Mutating a minibinder against ribosomal protein uL22

The target was large ribosomal subunit protein uL22 from unclassified Candidatus Omnitrophota.

Target sequence: MAVIKAKARFVKISPRKARLVLDMVRGKSVIAAQAILANMDKKSAGIVSKLLGSAIANAENNKALKKEDLYISAVFADQGPTLHRYKAATMGRASAIRKRTSHITVELDHKKKAGAKKEKAVKGGKK

Starting binder sequence: GRERLIDELEDELLRIHQRAEDEGDKARARREIRRVVRRYIRILGDPEMMMGYYEDYMRYLNQ

A model of the two together, with the target as the first chain:
């Protein structure tokens, strides 16, 4: 059961690109996930890392949970609206390029027992 | 440059929508969109392009 949910809406990343990043961190401890995201040189990884940081802070401040006890129990991206980037008007015309957005959700939970959470969390997930 | 300013404009407009959804205050969001659009008309000097942004982001907010 998730103890913390965090959501970023209207993120300027397509759902497909977001899901590639989310797949890399699903089920990991939050410490491992932060390391993975920090080593990805992609805008989407930075966005997910910022969202994850918010969720961790919430868990620490509002639930008195320790970062080392947290893992990512669920992550997913939903399709957001398609918005437009407008080009400067030319010859009385403005044109637009469609840009896809996503709503990204991160759910955290904590492990009941102390231990090497990185090692256990990596192998304990079910699909 | 101009592309960076447009990126900042879009980021501001999207933050307004996220806050509106979190707080449920669409009237505030409409005022903030108008303010941002007026500011960027001065910065970018392209009122027709900025009207596109205004209409697009207002339409979505009002759904």
């Amino acid at each position: 059961m998730a103890v913390i949910k965090a959501k970023a809406r209207f993120v300027k990343i397509s759902p497909r690109k977001a899901r590639l990043v989310l797949d890399m961190v699903r089920g990991k401890s939050v410490i491992a996930a932060q390391a993975i995201l920090a080593n990805m040189d992609k805008k989407s990884a930075g966005i997910v890392s910022k969202l994850l940081g918010s969720a961790i802070a919430n868990a620490e401040n509002n639930k008195a949970l320790k970062k080392e006890d947290l893992y990512i129990s669920a992550v997913f991206a939903d399709q957001g609206p398609t918005l437009h980037r407008y080009k400067a008007a030319t010859m009385g015309r403005a044109s637009a390029i469609r840009k896809r957005t996503s709503h990204i959700t991160v759910e955290l939970d904590h492990k009941k027992k102390a231990g090497a959470k990185k090692e256990k969390a990596v192998k304990g997930g079910k699909k | 440059g101009r592309e960076r300013l447009i990126d900042e404009l879009e980021d501001e407009l999207l933050r307004i929508h996220q806050r509106a959804e979190d707080e449920g205050d669409k009237a505030r969001a409409r005022r903030e969109i108008r303010r941002v659009v007026r500011r960027y008309i001065r910065i970018l000097g392209d009122p027709e392009m900025m009207m596109g942004y205004y209409e697009d982001y207002m339409r979505y907010l009002n759904q």

All structures and mutation effects were inferred from computed predictions, not measured.

1. The first candidate changed binder isoleucine 6 to methionine and tyrosine 60 to serine. Ile6 had rested against target Arg85, and Tyr60 against target Phe10 and Pro81. Carrying both mutations, the binder was predicted to attach about as firmly as the starting design, which remained the reference, the design to build on and beat. Met6 still met Arg85, while Ser60 only grazed target Pro81 and Leu83. New packing of binder Asp56 against Leu83 may have offset the missing ring.

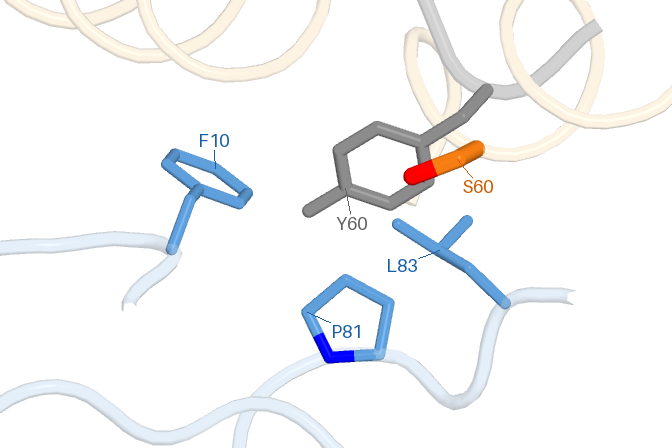
Tyrosine 60 to serine, with the old side chain gray, the new one orange, and target Phe10, Pro81 and Leu83 blue. In every panel, a dashed line is a polar contact in that particular model; the text follows the consensus of the predictions, so the two can differ.

2. Next came aspartate 7 to glutamate and tyrosine 53 to serine. Asp7 had formed a salt bridge with target Arg85; Tyr53 had lain against target Arg85 and Tyr86, hydrogen bonding to the latter's backbone. Benchmarked against the reference, this candidate ranked lower for predicted binding and was dropped. It could not be placed reliably on the target. Losing the tyrosine's broad surface was a plausible cause, though neither mutation was isolated.

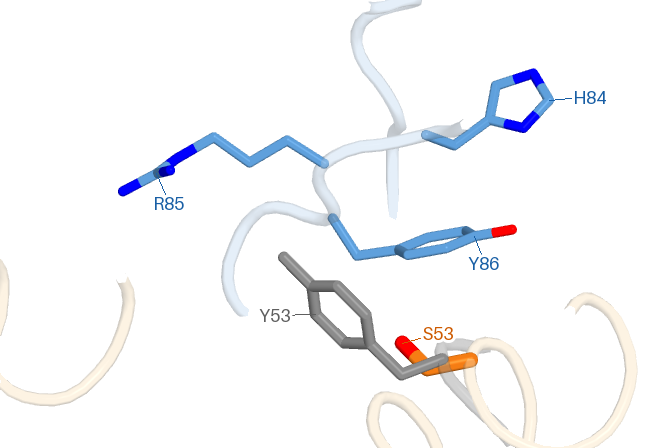
Tyrosine 53 to serine, overlaid on the earlier pose, with target His84, Arg85 and Tyr86.

3. Glycine 52 to glutamate altered a residue whose backbone had hydrogen bonded to target Tyr86. If this mutation went ahead, the reference was expected to be the better binder, so glycine stayed. With no dependable bound arrangement, contacts could not explain the loss. The glutamate may have lacked a partner for its charge.

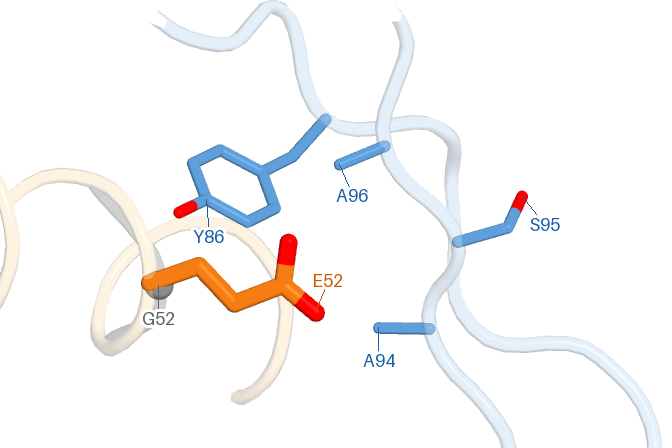
Glycine 52 to glutamate, overlaid on the earlier pose, with target Tyr86, Ala94, Ser95 and Ala96.

4. Aspartate 11 to tryptophan replaced a salt-bridge partner of target Lys12. Were it adopted, the target would be held more weakly, according to the prediction, and it was set aside. The binder's placement became uncertain. The likely cost was trading a complementary charge for a bulky, neutral ring.

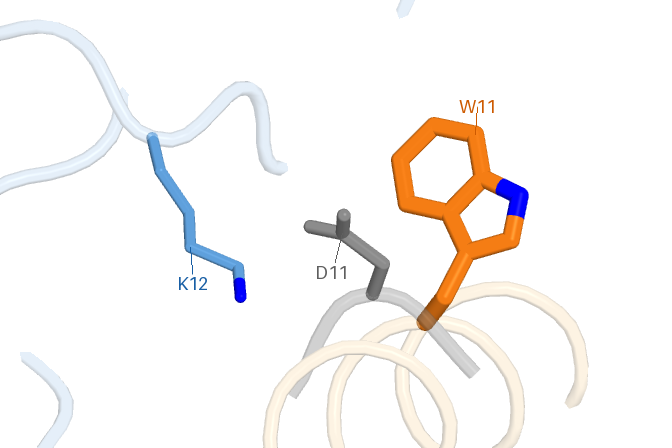
Aspartate 11 to tryptophan, beside target Lys12.

5. This candidate combined glutamine 18 to methionine with tyrosine 57 to methionine. The old residues had touched target Phe10 and Leu83, respectively. Relative to the reference, predicted binding improved, and both mutations were carried forward. Met18 reached target Arg9 as well as Phe10, and Met57 stayed on Leu83. Binder Asp7 gained a salt bridge to target Lys12, and binder Glu10 settled against Lys12 and Leu83, while binder Met49 and Tyr53 lost their hold on target Tyr86. The flexible methionines may have let the first helix seat better, but neither could be credited alone.

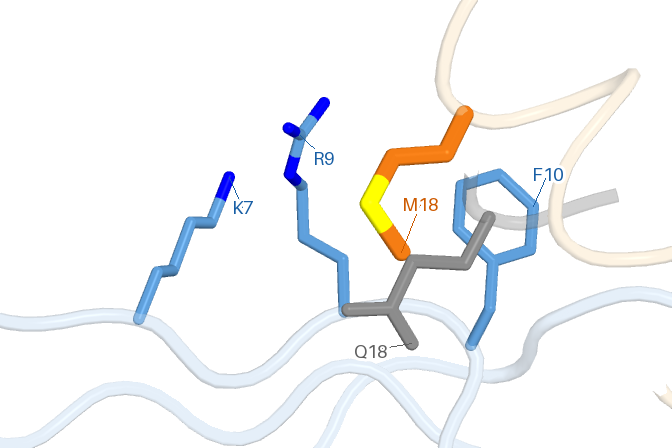
Glutamine 18 to methionine, with target Lys7, Arg9 and Phe10.

6. Four mutations came together: aspartate 7 to threonine, glutamate 10 to histidine, histidine 17 to leucine and methionine 18 to histidine. Both acids had paired with target Lys12 and Arg85, and Glu10 also with target Lys99. His17 had touched target Phe10, and Met18 target Arg9 and Phe10. With these changes, the binder was predicted to attach about equally firmly, and the reference stood. Thr7 only brushed Lys12, His10 lay against target Leu83 and Lys99, Leu17 added target Pro81, and His18 hydrogen bonded to Arg9. The added contacts perhaps compensated for the lost salt bridges.

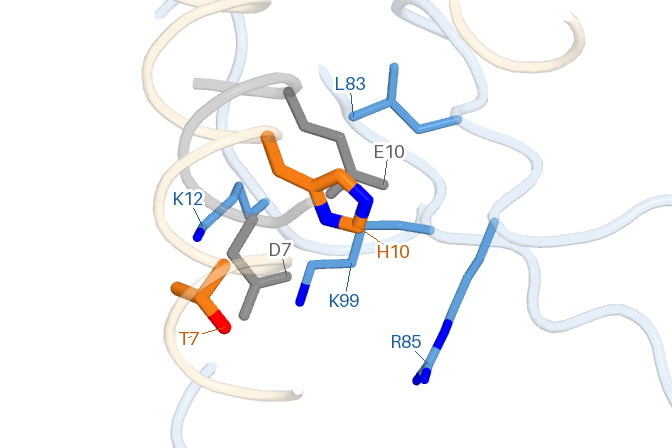
Glutamate 10 to histidine and aspartate 7 to threonine, with target Lys12, Leu83, Arg85 and Lys99.

7. The next candidate changed isoleucine 6 to tyrosine, glutamate 10 to tyrosine, histidine 17 to phenylalanine and aspartate 22 to glutamate. On the target, Ile6 had touched Arg85 and His17 had touched Phe10; Glu10 had paired with Lys12, Arg85 and Lys99, and Asp22 with Arg9. Against the reference, it ranked far lower for predicted binding and was discarded. No trustworthy pose emerged. Three large rings on one helix may have crowded the interface while removing a well-placed charge.

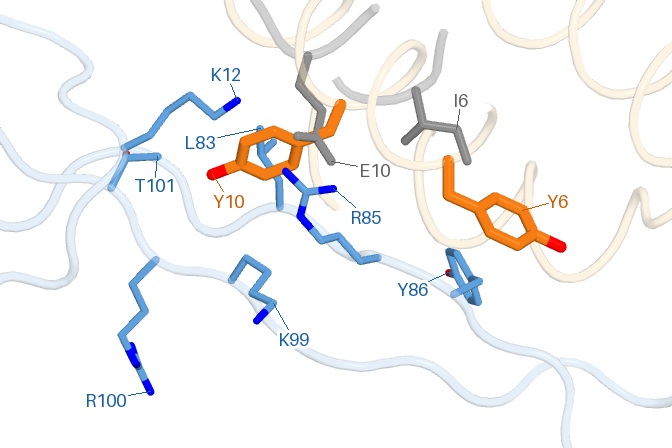
Glutamate 10 to tyrosine and isoleucine 6 to tyrosine, with target residues including Lys12, Leu83, Arg85 and Lys99.

8. Isoleucine 6 to tyrosine was then paired with tyrosine 60 to threonine. Ile6 had met target Arg85, while Tyr60 had covered target Phe10, Gly80 and Pro81 and hydrogen bonded to target His103. If the pair went in, the reference was predicted to remain the better binder, so it was retained. Tyr6 still touched Arg85, but Thr60 kept only Pro81. That smaller footprint may have mattered, although serine's earlier tolerance at 60 left Tyr6 under suspicion too.

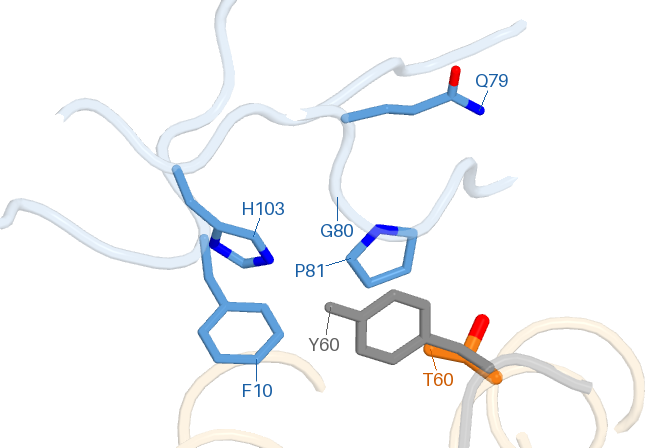
Tyrosine 60 to threonine, with target Phe10, Gly80, Pro81 and His103.

9. Leucine 14 to glutamine accompanied tyrosine 60 to leucine. Leu14 had nestled among target Phe10, Lys12 and Thr101, and Tyr60 among target Phe10, Gly80, Pro81 and His103. With both adopted, the target was expected to be held more weakly, and neither was kept. The binder shifted, leaving Gln14 with only Phe10 and Leu60 with only Pro81. Thinner hydrophobic cover around Phe10 was a reasonable explanation.

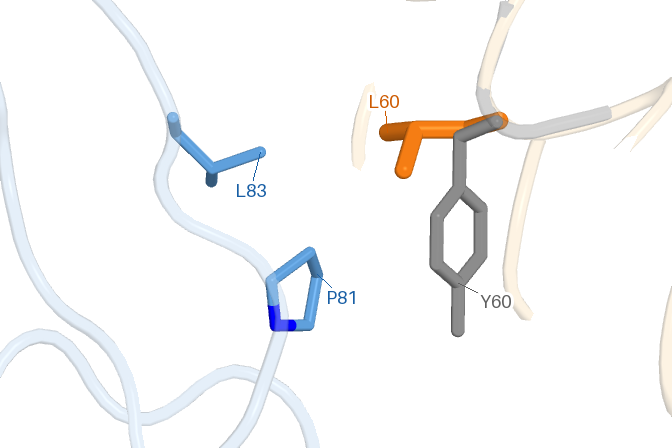
Tyrosine 60 to leucine, with the old binder overlaid on the new pose beside target Pro81 and Leu83.

10. Methionine 57 to lysine changed a residue that had leaned on target Leu83. Compared with the reference, computed binding deteriorated, so methionine stayed. Lys57 scarcely reached Leu83, the pose moved, and binder Asp7 lost its salt bridge to target Lys12. A positive charge probably suited neither the nonpolar leucine nor the basic surface around it.

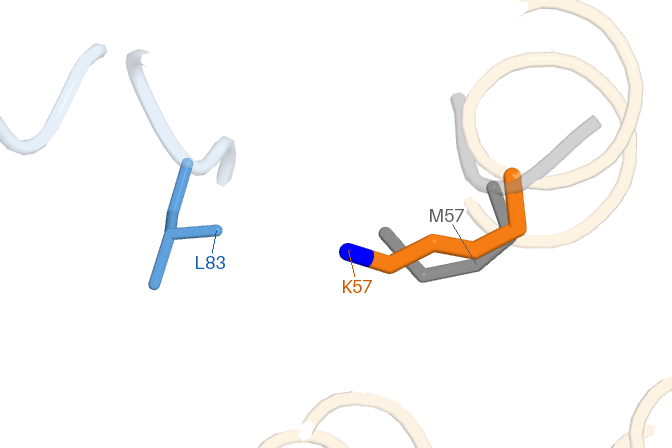
Methionine 57 to lysine, with the old binder overlaid on the new pose beside target Leu83.

11. This candidate changed aspartate 56 to threonine and methionine 57 to tyrosine. Both old residues had touched target Leu83, and Asp56 had hydrogen bonded to the side chain and backbone of target His84. Carrying the pair, the binder was predicted to attach far less firmly, and the candidate was rejected. Its position on the target was unresolved. Because the starting design had accommodated Tyr57, losing the aspartate's hydrogen bonds seemed the likelier cause.

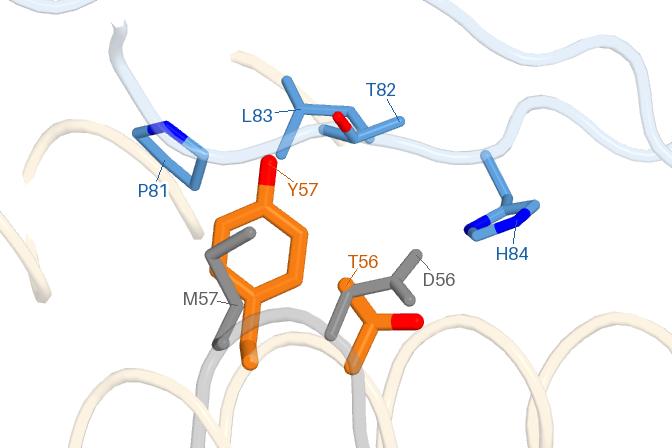
Aspartate 56 to threonine and methionine 57 to tyrosine, with target Pro81, Thr82, Leu83 and His84.

12. Methionine 18 to tyrosine replaced a side chain spanning target Arg9 and Phe10. Set beside the reference, the candidate ranked lower for modelled binding and was not kept. Tyr18 retained Phe10 but lost Arg9. Its large, rigid ring was presumably less able to fit against both than methionine or the smaller histidine had been.

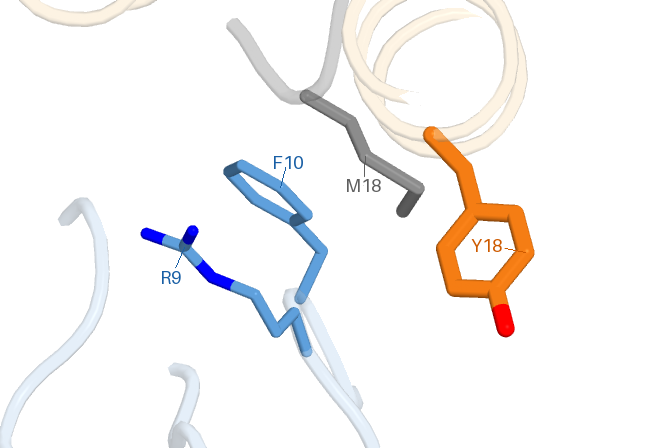
Methionine 18 to tyrosine, with target Arg9 and Phe10.

13. The next mutations were glutamate 3 to arginine, isoleucine 6 to proline, glutamate 10 to aspartate and methionine 49 to arginine. Glu3, Ile6 and Glu10 had all engaged target Arg85, while Met49 had skimmed target Tyr86. If these went ahead, the reference was expected to be much the better binder, so all were dropped. No credible docked arrangement remained. Proline could have disrupted the first helix, and the arginines could have been repelled by the basic target.

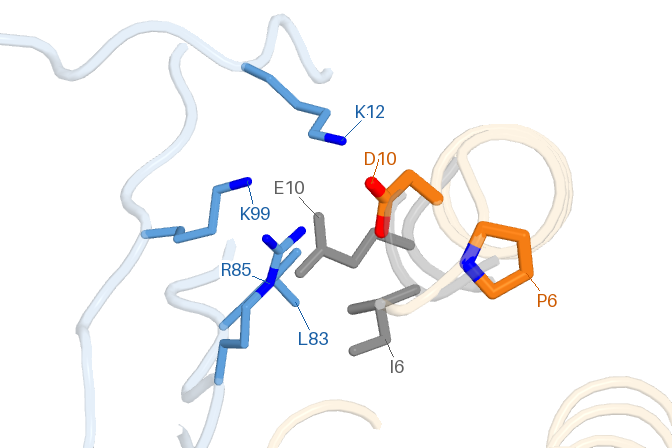
Glutamate 10 to aspartate and isoleucine 6 to proline, overlaid on the earlier pose, with target Lys12, Leu83, Arg85 and Lys99.

14. Another candidate changed aspartate 7 to tryptophan, glutamate 10 to asparagine, tyrosine 53 to tryptophan and tyrosine 60 to aspartate. The acids had shared target Lys12 and Arg85, Tyr53 had touched target Leu83 and Arg85, and Tyr60 had covered the patch around target Pro81. Were these adopted, the predicted hold on the target would be far weaker, so the reference stood. The complex could not be modelled with confidence. Losing salt bridges and aromatic packing together probably undermined both contacting helices.

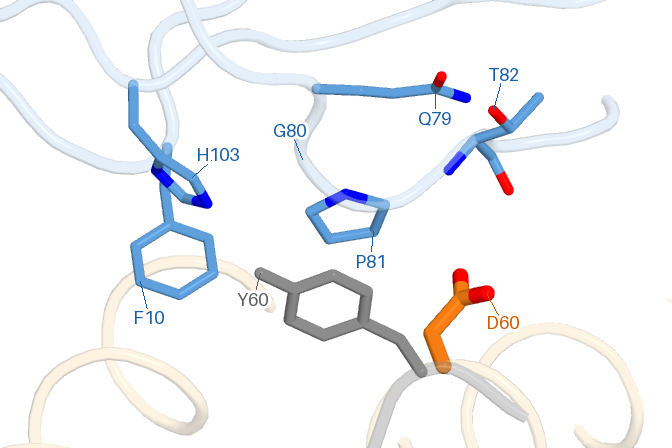
Tyrosine 60 to aspartate, overlaid on the earlier pose, with target Phe10, Gly80, Pro81 and His103.

15. Isoleucine 6 to leucine reshaped a side chain lying against target Arg85. Relative to the reference, predicted binding improved, and this candidate took its place. Leu6 kept the Arg85 contact, and binder Leu14 gained packing against target Leu83. Leucine favors helices more than isoleucine, which branches next to the backbone, so it may have steadied the first helix.

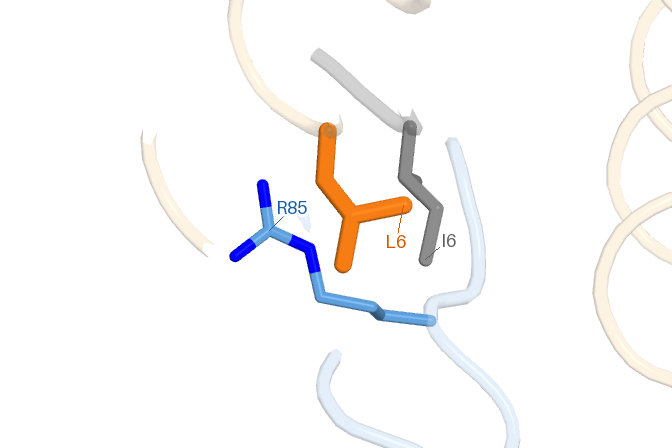
Isoleucine 6 to leucine, beside target Arg85.

16. Leucine 6 to valine came with leucine 14 to phenylalanine. Leu6 had touched target Arg85, and Leu14 had sat among target Phe10, Lys12, Leu83 and Thr101. Bearing both mutations, the binder was expected to attach far less firmly, and the leucines stayed. There was no reliable pose to inspect. Phenylalanine may have overfilled its site, and valine may have weakened the helix.

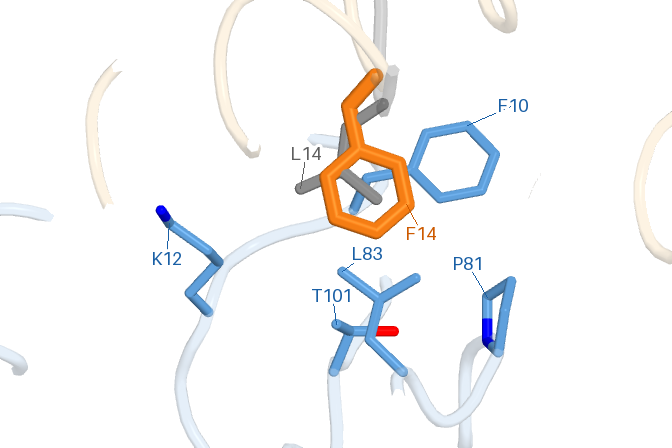
Leucine 14 to phenylalanine, with target Phe10, Lys12, Leu83 and Thr101.

17. Tyrosine 53 to glutamine replaced a residue that had packed against and hydrogen bonded to target Arg85. Benchmarked against the reference, the candidate ranked lower for predicted binding and was set aside. Gln53 turned to target Leu83 and His84, bonding to the His84 backbone, while binder Asp56 lost its own bond to that backbone. The exchange apparently did not repay the loss at Arg85.

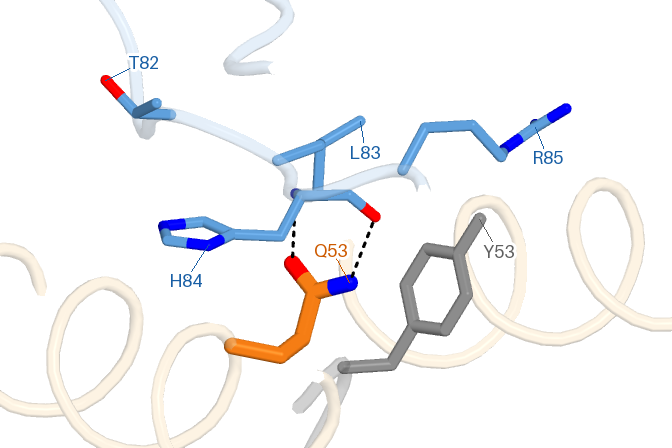
Tyrosine 53 to glutamine, with target Thr82, Leu83, His84 and Arg85.

18. Histidine 17 to glutamine was combined with methionine 18 to glutamine. Both old residues had touched target Phe10, and Met18 also target Arg9. If both went in, the reference was predicted to be outperformed, and they were carried forward. The glutamines kept the same partners, so contacts did not explain the gain. Position 18 had returned to its starting residue, suggesting that methionine there had not been essential.

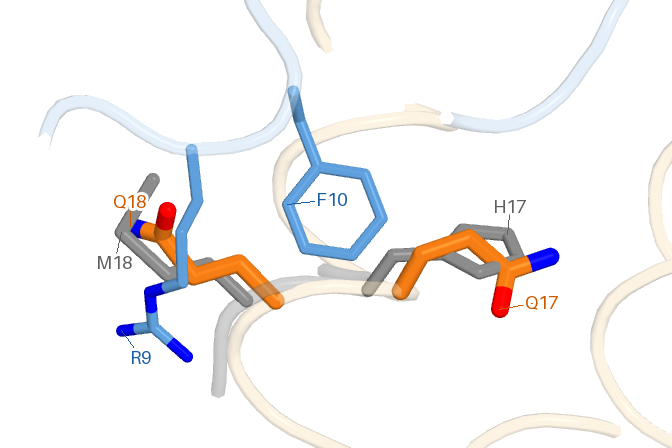
Methionine 18 to glutamine and histidine 17 to glutamine, with target Arg9 and Phe10.

19. This candidate changed glycine 52 to methionine, tyrosine 53 to glutamine, glutamate 55 to aspartate and methionine 58 to isoleucine. In the current reference, Tyr53 had rested on target Leu83 and His84, and the others had made no consistent contact. With all four adopted, the target was predicted to be held more tightly, and the candidate became the reference. Met52 reached target His84 and Ala96. Gln53 kept the tyrosine's packing partners and hydrogen bonded to the backbones of target Thr82 and His84, while Asp55 and Ile58 found no lasting partner. Since Gln53 alone had lowered predicted binding, it probably depended on its new surroundings, perhaps Met52.

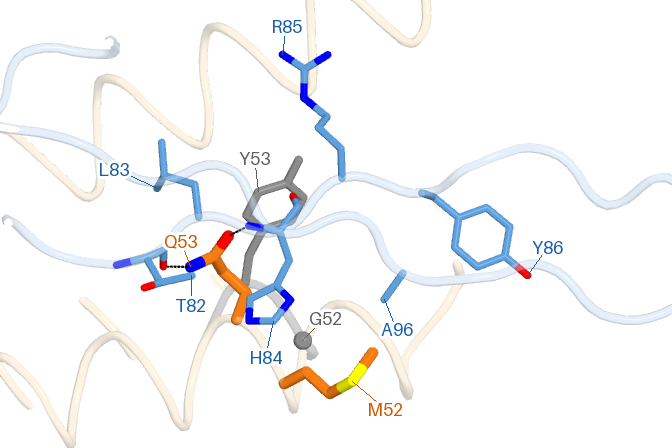
Tyrosine 53 to glutamine and glycine 52 to methionine, with target residues including Thr82, Leu83, His84 and Ala96.

That last candidate was the best overall, ranking far above the start for predicted binding. It retained Leu6, Gln17, Met52, Gln53, Asp55, Met57 and Ile58 as its mutations.

Final binder sequence: GRERLLDELEDELLRIQQRAEDEGDKARARREIRRVVRRYIRILGDPEMMMMQYDDMIRYLNQ

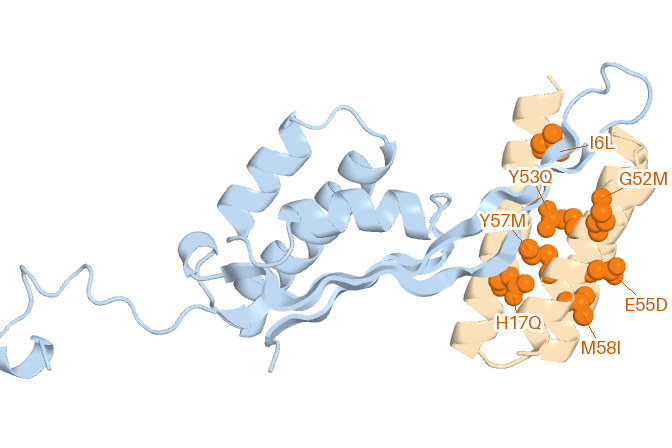
The whole final complex, with the target pale blue, the binder pale orange and side chains that differ from the start as orange spheres.

The predictions favored a binder that laid two helices across the target's strands. On the first helix, acids matched the target's basic residues: Glu3 and Asp7 met Arg85, Glu10 met Lys12, Arg85 and Lys99, Asp11 met Lys12, and Glu21 and Asp22 met Arg9. Among those acids, the preferred binder residues were leucine at 6 against target Arg85, leucine at 14 against target Phe10 and Leu83, and glutamines at 17 and 18 beside Phe10.

On the binder's third helix, the predictions favored Met52 and Gln53 together, with Asp56, supplying packing and hydrogen bonds around target His84. They also favored an uncharged packing residue such as methionine at 57, and generally tyrosine at 60 over target Phe10 and Pro81.

The single mutations to avoid were tryptophan at 11, tyrosine at 18, glutamate at 52, lysine at 57 and glutamine at 53 on its own. Less certainly, because they came in combinations, the predictions also disfavored replacing binder Leu14 or Asp56, putting proline in the first helix, and trading that helix's acids for bulky rings or positive charges.